Scientist: The target is an SDR family NAD(P)-dependent oxidoreductase from Parvularculaceae: MSSVLITGANRGIGLEFARQYAASGWTVHAACRQPHSAGELNALGGIRLHEIDVTDHNSIDALAAKIDEPIDVVIANAGVMGPRSDQQSFGSFDYEAWRAVMEVNLYGTVHTCEAFTPHLEKGDQKKLAVLSSKMGSIADTSGGLAHYRTSKTALNMAIMASAAGLAQKGIAAGIFHPGWVQTDMGGPSALITTEECVTGLRQQIAGLPVTAKPDFLTFDGEVLSW

The starting design is an 84-residue minibinder: SMTEAEQFAKLKELVSLMYNAIKDEEYKEYASDYFILSDPDEPDFLEEAKDFAEDMKDLNGASNPEFAKVAQELIDFLEELIAQ

Predicted starting complex, target first:
């Protein structure tokens, strides 16, 4: 039976990942900060709920130790936006807020990937999916929003720098931008639903190659500029 | 007085109108990322949503009056919800 670990599993993309994998007969380890308050996640049935705080490496390590079984796919989905745009602009940087964004988007995300590498090595599919953002592209940037952008750019580079080592362990890594997604809170009527986004992402994850140079991908397999 | 379901439906409508009025493609990506990452179950959700809408209005409002109007409507509605 295939198995998946999803962080940030209580809303949006993460919840839809949990829903679709569970509907496909997978064992789902769904992790979030407050699993007891995650009503929609609790209502899914057949999933294994876990508490995780990605800013607390001991919390990540405790979950990794608690799950004593192989995992086929790890989806590192947790993230935050950072402060208002004027606090993340040159001349007015709020460095404490910048550290806080990096704790979630970079350090917590990367440590999640590290902590569950042994589980992936024991799994059959060995897929590592990291949710990043097109906002982290250097080639396509128009500037501003430096906290958020640098956190996603740094995440992309951290995975790229680690890719050869992951590939030696047989792990296929992918770096993803979900795209323009209509969530329960509204959004673009014209592009994609959360359901369509996650269906596409699951297909892209399943097809990830083992490589020292992963691509920056959208839900439908478009290769983005770094 | 609106029910909670009616309040949520109006909030969703205003968020969608604000989003669809954005012209700059990168600001659309930024707003999409915000809504993907936001968590209505967090106690500060309404305050953070209002803060984000104010920020977007500051970024876009002078060059895009349609956006400024819808962003202000969302801000006003969030203020009503916060005050309850």
């Amino acid at each position: 039976m295939s198995s998946v670990l999803i962080t940030g599993a209580n809303r949006g993309i993460g919840l839809e990942f949990a829903r679709q994998y569970a509907a496909s007969g997978w064992t789902v380890h769904a992790a979030c900060r407050q699993p007891h308050s995650a009503g929609e996640l609790n209502a899914l049935g057949g999933i294994r709920l876990h508490e995780i705080d990605v800013t607390d490496h001991n919390s990540i390590d405790a979950l990794a130790a608690k799950i004593d079984e192989p995992i086929d796919v790890v989806i590192a989905n947790a993230g935050v936006m950072g402060p208002r745009s004027d606090q993340q602009s040159f001349g007015s940087f709020d460095y404490e807020a910048w550290r806080a964004v990096m704790e979630v988007n970079l350090y917590g995300t990367v440590h999640t990937c590290e902590a569950f590498t042994p589980h992936l090595e024991k799994g059959d599919q060995k897929k590592l999916a990291v949710l990043s953002s097109k906002m982290g592209s250097i080639a396509d940037t128009s500037g501003g929003l430096a906290h958020y952008r640098t956190s996603k750019t740094a995440l992309n580079m951290a995975i790229m720098a680690s890719a050869a080592g992951l590939a030696q362990k047989g792990i296929a890594a992918g770096i993803f931008h979900p795209g323009w997604v209509q969530t329960d809170m509204g959004g673009p009527s014209a592009l994609i639903t959360t359901e369509e986004c996650v269906t596409g992402l699951r297909q892209q994850i399943a097809g990830l190659p083992v490589t020292a140079k992963p691509d920056f991908l959208t839900f439908d397999g478009e290769v983005l500029s770094w | 007085s609106m029910t909670e379901a009616e309040q949520f439906a109006k909030l969703k409508e205003l968020v969608s109108l604000m989003y669809n009025a954005i012209k700059d493609e990168e600001y659309k990506e930024y707003a999409s990322d915000y809504f993907i990452l936001s968590d209505p179950d967090e106690p500060d959700f309404l305050e953070e949503a209002k803060d984000f809408a104010e920020d977007m209005k500051d970024l876009n409002g002078a060059s895009n009056p349609e956006f400024a109007k819808v962003a202000q409507e969302l801000i006003d509605f969030l203020e009503e919800l916060i005050a309850q």

Where do they meet?

Colleague: Mostly on target loops. The binder's second helix lies against the target's Met81, Met135, Tyr148 and Trp180. Its first helix touches target Met185, the loop after the second reaches target Asn10 and Arg33, and the third meets target Arg84 and Ser85. All structures and outcomes here are computed predictions, not measurements. Each candidate is compared with the reference, the best design so far.

Scientist: Take S16G/E29Q/L37N. Ser16 hydrogen-bonds to the target's Gly187 backbone, Glu29 to its His177 and Trp180, and Leu37 rests on its Gly79, Val80 and Met81.

Colleague: That comes out level in the prediction, so the start remains the reference. Gly16 loses its bond, but Gln29 keeps both and Asn37 covers the same patch, which may explain the tie.

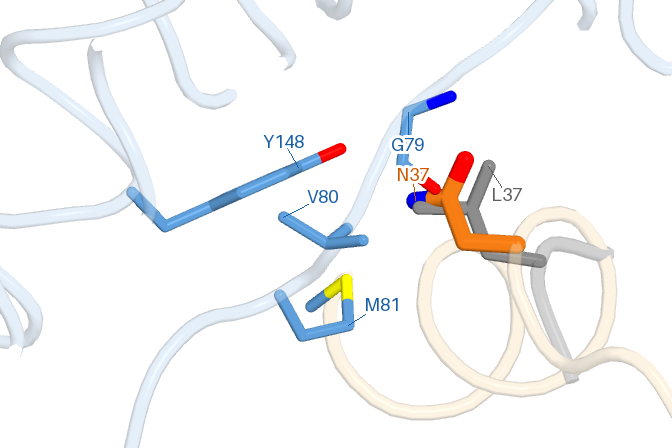
L37N beside target Gly79, Val80, Met81 and Tyr148, with the old side chain gray, the new one orange and target residues blue. Each close-up shows one of several predicted models, with close polar atoms joined by dashes; the text goes by what most predictions agree on, which may be fewer bonds.

Scientist: And Y19F/E29Q/L37N? Tyr19 lies against target Gly187 and Pro188.

Colleague: Again level. Phe19 keeps those contacts, suggesting the hydroxyl is dispensable. Gln29 touches target Met135 and His177 without hydrogen bonds, while Asn37's backbone bonds to target Arg11.

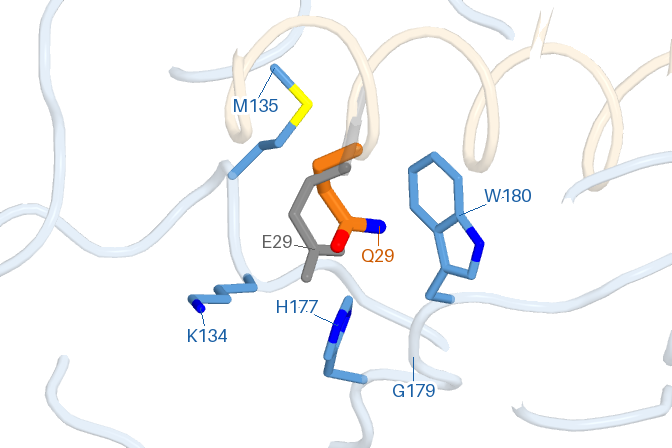
E29Q near target Met135, His177 and Trp180.

Scientist: What about E29Q/E42D/F45E? Loop residue Glu42 forms a salt bridge with target Arg33, and Phe45, in the third helix, touches target Met185.

Colleague: It falls far behind, and no reliable binding arrangement is predicted. Since E29Q is tolerated elsewhere, I suspect the shorter reach of Asp42 or the charge replacing a hydrophobic ring at 45.

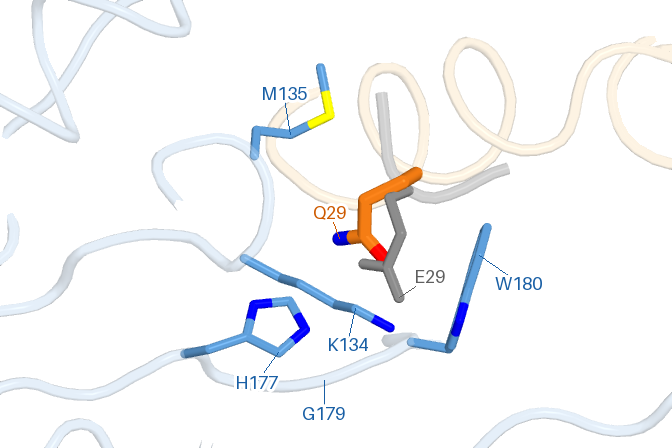
E29Q with target Met135, His177 and Trp180.

Scientist: K12Q/Y19L/E42S? Lys12 lies along target Met185 and Gly186, Tyr19 on Gly187 and Pro188, and Glu42 pairs with Arg33.

Colleague: This comes out behind. Gln12 only grazes target Met185, while Leu19 and Ser42 make no lasting contact. The lost packing and the lost charge pair could both contribute.

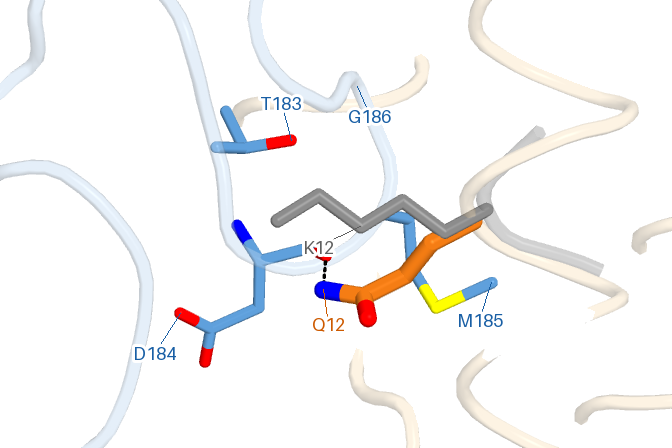
K12Q beside target Met185 and Gly186.

Scientist: How does K28V/F35P/D41Y fare? Lys28 leans on target Trp180, Phe35 brushes target Thr183, and Asp41 brushes target Ser37 and Ala38.

Colleague: Far behind, with the binder's placement uncertain. Proline lacks the backbone NH that a helix needs, so Pro35 may distort the second helix, though it isn't tested alone.

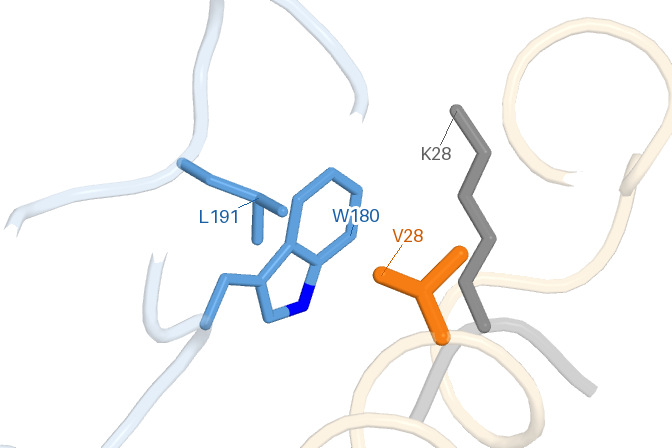
K28V near target Trp180 and Leu191.

Scientist: Consider E26D/E29Q/Y34F. Glu26 bonds to target Ser142 and pairs with Arg149, Glu29 bonds to His177 and Trp180, and Tyr34 sits on Met81.

Colleague: The prediction puts it about even. Asp26 keeps those polar links, Gln29 retains the His177 bond, and Phe34 still covers Met81. The essential chemistry seems preserved.

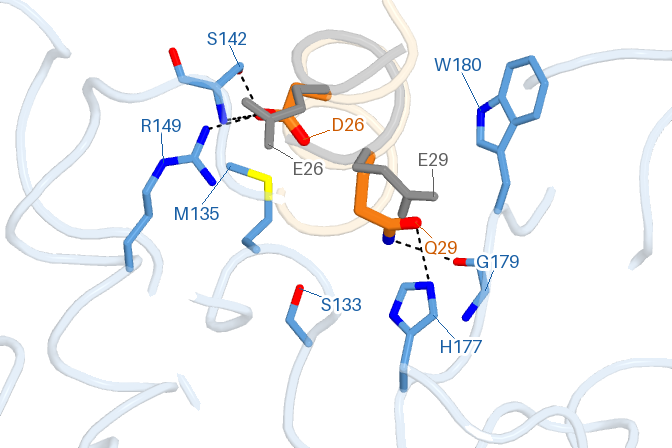
E26D and E29Q among target Ser142, Arg149, His177 and Trp180.

Scientist: And E29Q/D51M/L59V? In the third helix, Asp51 forms a salt bridge with target Arg84 and Leu59 touches target Ser85.

Colleague: It comes out ahead and becomes the reference. Gln29 bonds to target His177 and Trp180, while Met51 and Val59 only skim their partners. Elsewhere, binder Tyr27 gains target Leu145, Tyr30 bonds to target Gln88, and Asp41 to target Asn10. The binder may seat better overall, but no single replacement can take credit.

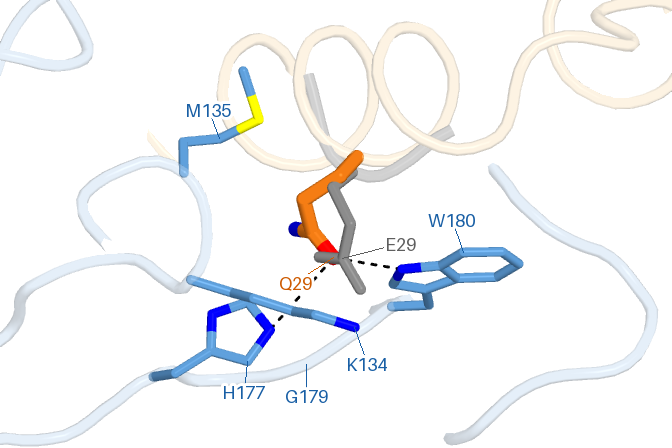
E29Q beside target Met135, His177 and Trp180.

Scientist: From there, Q29K/I36E/E42A? Gln29 has those two bonds, Ile36 nestles against target Ile13, Pro178 and Val181, and Glu42 pairs with target Arg33.

Colleague: That lands far behind, without a dependable predicted complex. Plausibly it hurts to put an acid in a hydrophobic patch, push lysine into a snug polar site and remove a salt bridge all at once.

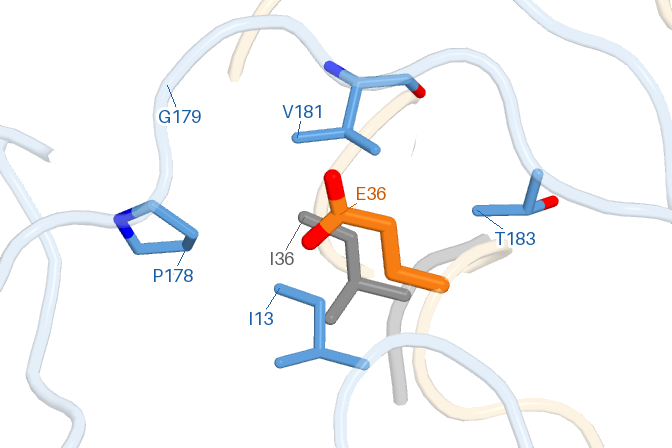
I36E, overlaid on the earlier design's pose, near target Ile13, Pro178 and Val181.

Scientist: N20K/Y34R/D58E? Asn20 grazes the target around Pro188, Tyr34 covers its Met81, and Asp58 pairs with its Arg84.

Colleague: Far behind in the prediction. Lys20 touches Pro188, Arg34 keeps Met81 and bonds to the target's Gly82 backbone, and Glu58 keeps the bridge. However, binder Tyr27 loses target Leu145, and Tyr30 loses target Gln88 and Tyr148. Arginine may disturb that aromatic cluster.

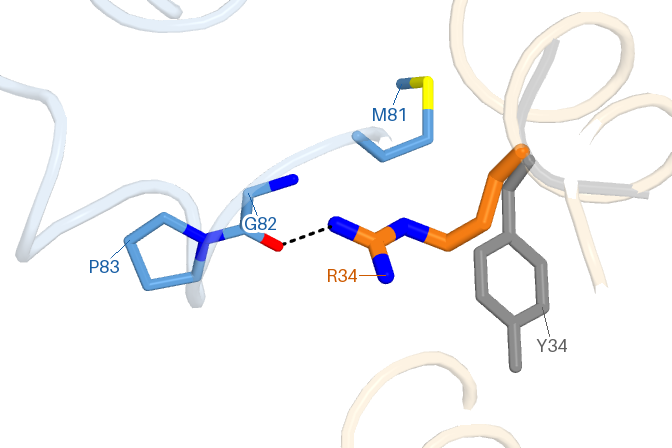
Y34R against target Met81, Gly82 and Pro83.

Scientist: What of E25L/Q29K/D33N? Glu25 touches target Trp180, Gln29 bonds to His177 and Trp180, and binder Asp33 bonds to target Ser133 and Tyr148.

Colleague: It drops far behind, and the binder finds no convincing position. Those two target hydroxyls may favor a charged acceptor over asparagine, but Lys29 is a suspect again.

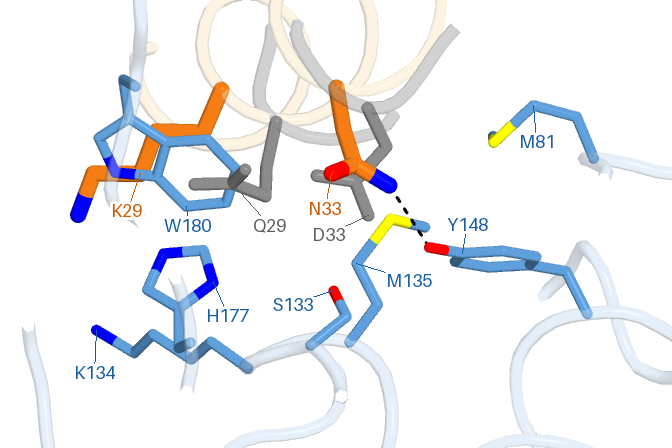
D33N and Q29K near target Ser133, Tyr148, His177 and Trp180.

Scientist: Try F8M/Q29M/Y34L. Phe8 rests on target Asp184 and Met185, Gln29 bonds to His177 and Trp180, and Tyr34 covers Met81.

Colleague: It comes out behind, and the binder shifts. Met8 loses steady contact, Leu34 keeps Met81, and Met29 touches target Lys134 and Met135 without hydrogen bonds. Binder Leu37 slips off target Gly79, Val80 and Tyr148, so the central helix probably fits less well.

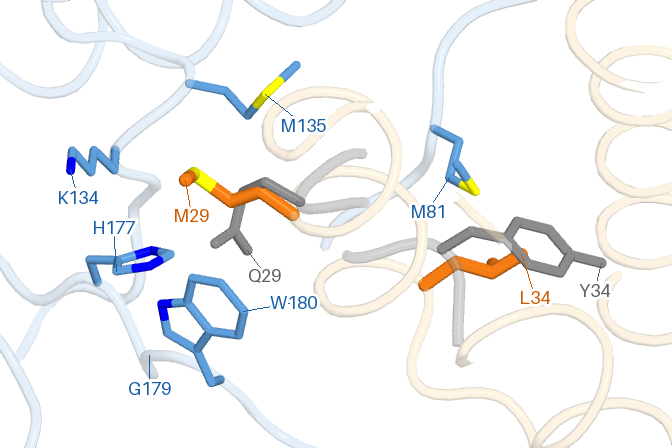
Q29M and Y34L near target Met81, Lys134, Met135 and His177.

Scientist: D41Y/E42I/D55I? Asp41 bonds to target Asn10, Glu42 pairs with Arg33, and Asp55 bonds to Ser85 beside Arg84.

Colleague: The prediction leaves it far behind, with no trustworthy placement. Three acids facing polar or basic target residues become largely hydrophobic, probably leaving those partners unsatisfied.

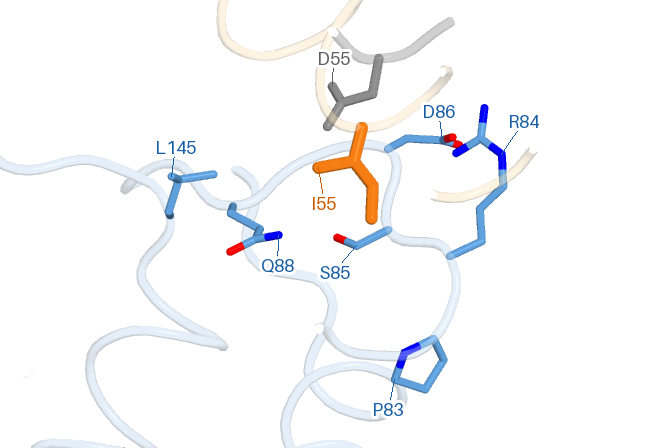
D55I near target Arg84 and Ser85.

Scientist: And E26S/E54A/D55E? Glu26 pairs with target Arg149, Glu54 skims Arg84, and Asp55 holds Ser85.

Colleague: Far behind. Ser26 bonds to target Ser142 and Arg149 but offers no charge, Ala54 still skims Arg84, and Glu55 keeps the Ser85 bonds. The binder's Tyr30 and Asp41 lose their bonds to Gln88 and Asn10. The missing salt bridge may matter, as may the extra length at 55.

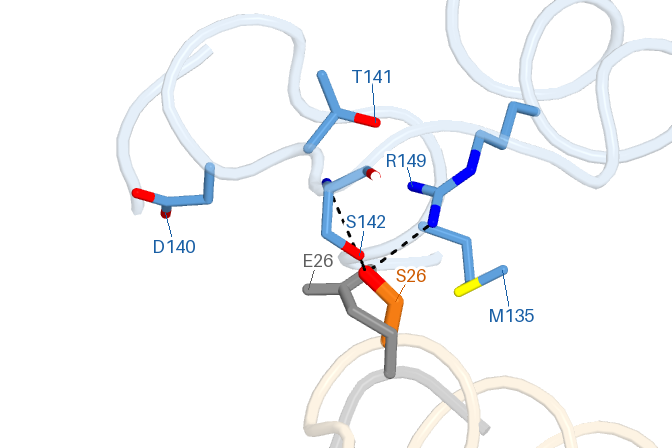
E26S beside target Ser142 and Arg149.

Scientist: How about I36L/L37A/E42F? Ile36 fits against target Ile13, Pro178 and Val181, Leu37 against Gly79 through Met81 and Tyr148, and Glu42 against Arg33.

Colleague: It comes out far behind. Leu36 and Phe42 make only glancing contact, Ala37 has nothing steady, and binder Asp39 and Asp41 release target Asn10. The helix end and following loop appear to loosen together.

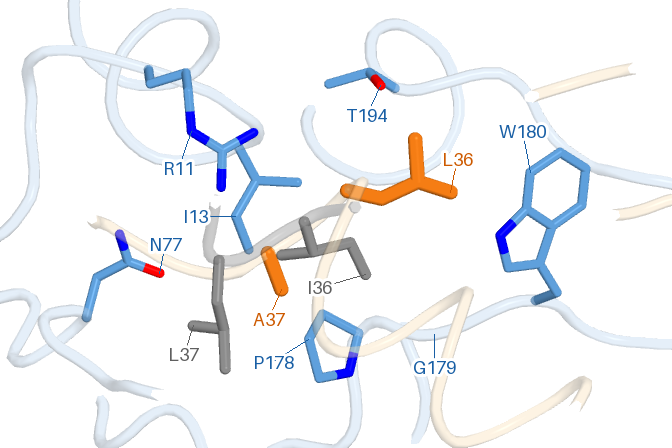
I36L and L37A near target Arg11, Ile13 and Pro178.

Scientist: F8H/K12R/D33W? Phe8 and Lys12 lie on target Asp184 and Met185, while binder Asp33 bonds to target Ser133 and Tyr148.

Colleague: This trails far behind, with no credible complex predicted. Tryptophan is probably too bulky at 33 and cannot accept those bonds, though the first-helix replacements may contribute.

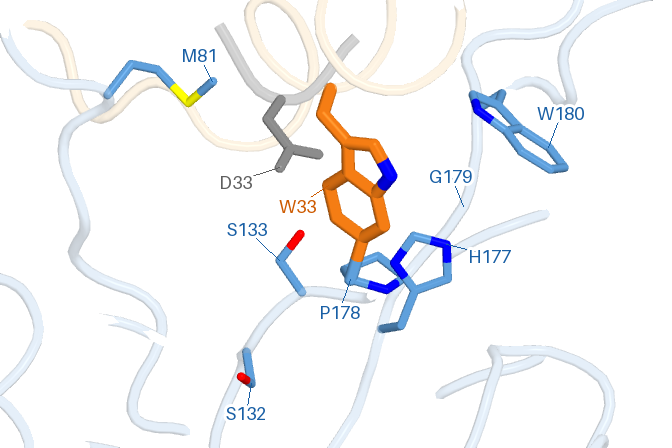
D33W among target Met81, Ser133 and His177.

Scientist: What about E26D/F35M/E48Q? Glu26 touches target Ser142 and pairs with Arg149, Phe35 brushes Thr183, and Glu48 has no regular partner.

Colleague: It moves ahead in the prediction and is the new reference. Asp26 keeps the bridge and bonds to Ser142's backbone and side chain, while Met35 and Gln48 have no stable contact. Binder Tyr30 gains a bond to target Gly82, and Glu42 to target Gln34. The shorter acid may fit well, but an earlier E26D candidate only ties, so the other replacements or the background may matter.

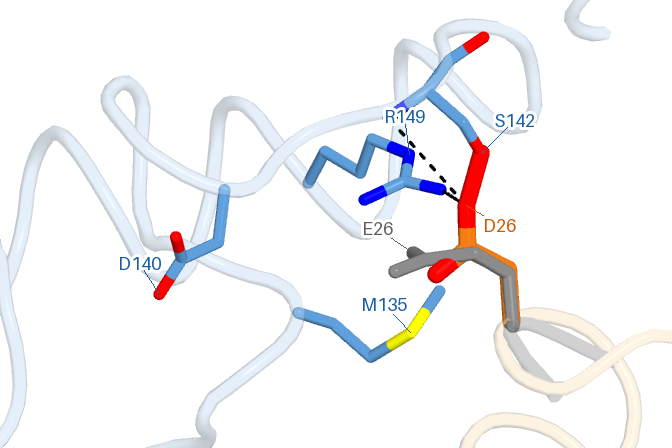
E26D beside target Ser142 and Arg149.

Scientist: Then S32N/M35F/L37N? Ser32 bonds to the target's Gly179 backbone, Met35 has no regular partner, and Leu37 covers target Gly79 through Met81 and Tyr148.

Colleague: That comes out behind. Asn32 bonds to target Val181 instead, Phe35 makes no steady contact, and Asn37 bonds to Tyr148 but loses Val80. Binder Glu42 also loses target Gln34. Asn37 appears in two earlier ties, so I can't simply blame it.

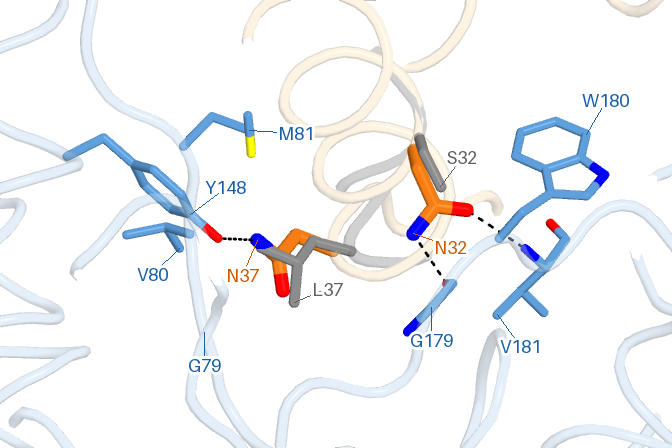
L37N and S32N near target Met81, Tyr148, Gly179 and Val181.

Scientist: And F8Y/D26Y/I36W? Phe8 now has no steady contact, Asp26 holds target Ser142 and Arg149, and Ile36 sits against Ile13 and Pro178.

Colleague: It falls behind. Tyr8 stays clear, Tyr26 trades polar links for packing, and Trp36 reaches as far as target Ile192, Thr194 and Cys197. Binder Gln29 loses target His177, and Tyr30 its Gly82 bond. The added bulk apparently doesn't repay the lost polar contacts.

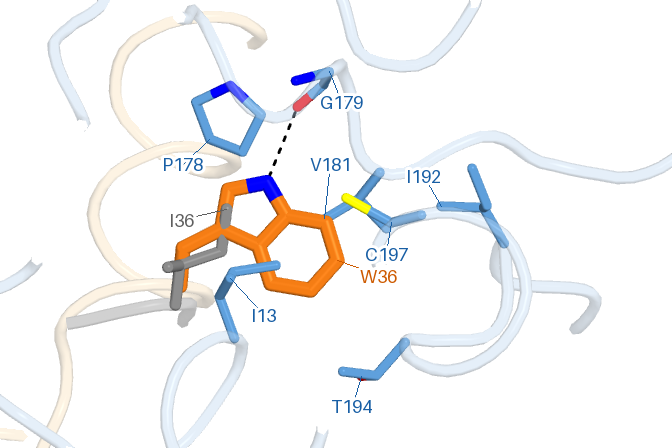
I36W among target Ile13, Pro178, Ile192, Thr194 and Cys197.

Scientist: Which design is best overall?

Colleague: The one carrying E26D/E29Q/F35M/E48Q/D51M/L59V, which comes out far ahead of the start with a confidently predicted interface: SMTEAEQFAKLKELVSLMYNAIKDEDYKQYASDYMILSDPDEPDFLEQAKMFAEDMKDVNGASNPEFAKVAQELIDFLEELIAQ

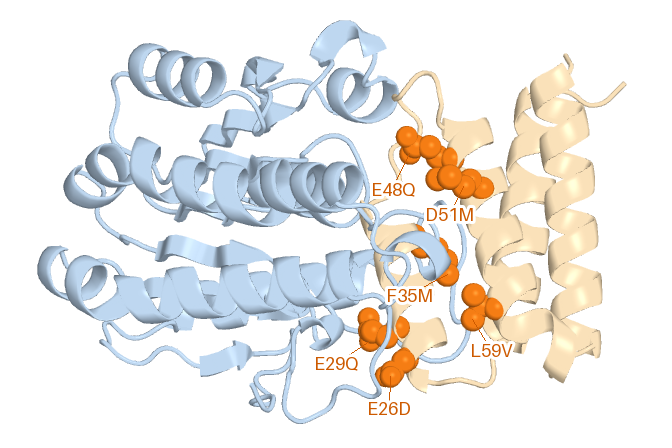
The final complex, with the target pale blue, the binder pale orange and side chains that differ from the start as orange spheres.

Scientist: So what does this target want?

Colleague: The predictions favor an interface carried by the binder's second helix, with the first ending up making no steady contact. They favor an acid at 26 for target Ser142 and Arg149, glutamine at 29 for His177, a small serine at 32 for Gly179, and aspartate at 33 for Ser133 and Tyr148. Aromatics at 30 and 34 cover target Met81, while Ile36 and Leu37 fill the neighboring patches. Around these, the binder's Asp39, Asp41 and Glu42 meet target Asn10 and Arg33, and its Asp55 and Asp58 meet Ser85 and Arg84.

Replacements come in groups, so individual blame is tentative. Still, the predictions argue against removing the acids at 26, 33 or 42, changing Asp55, putting lysine at 29 or proline in the central helix, and adding charge or bulk at 36.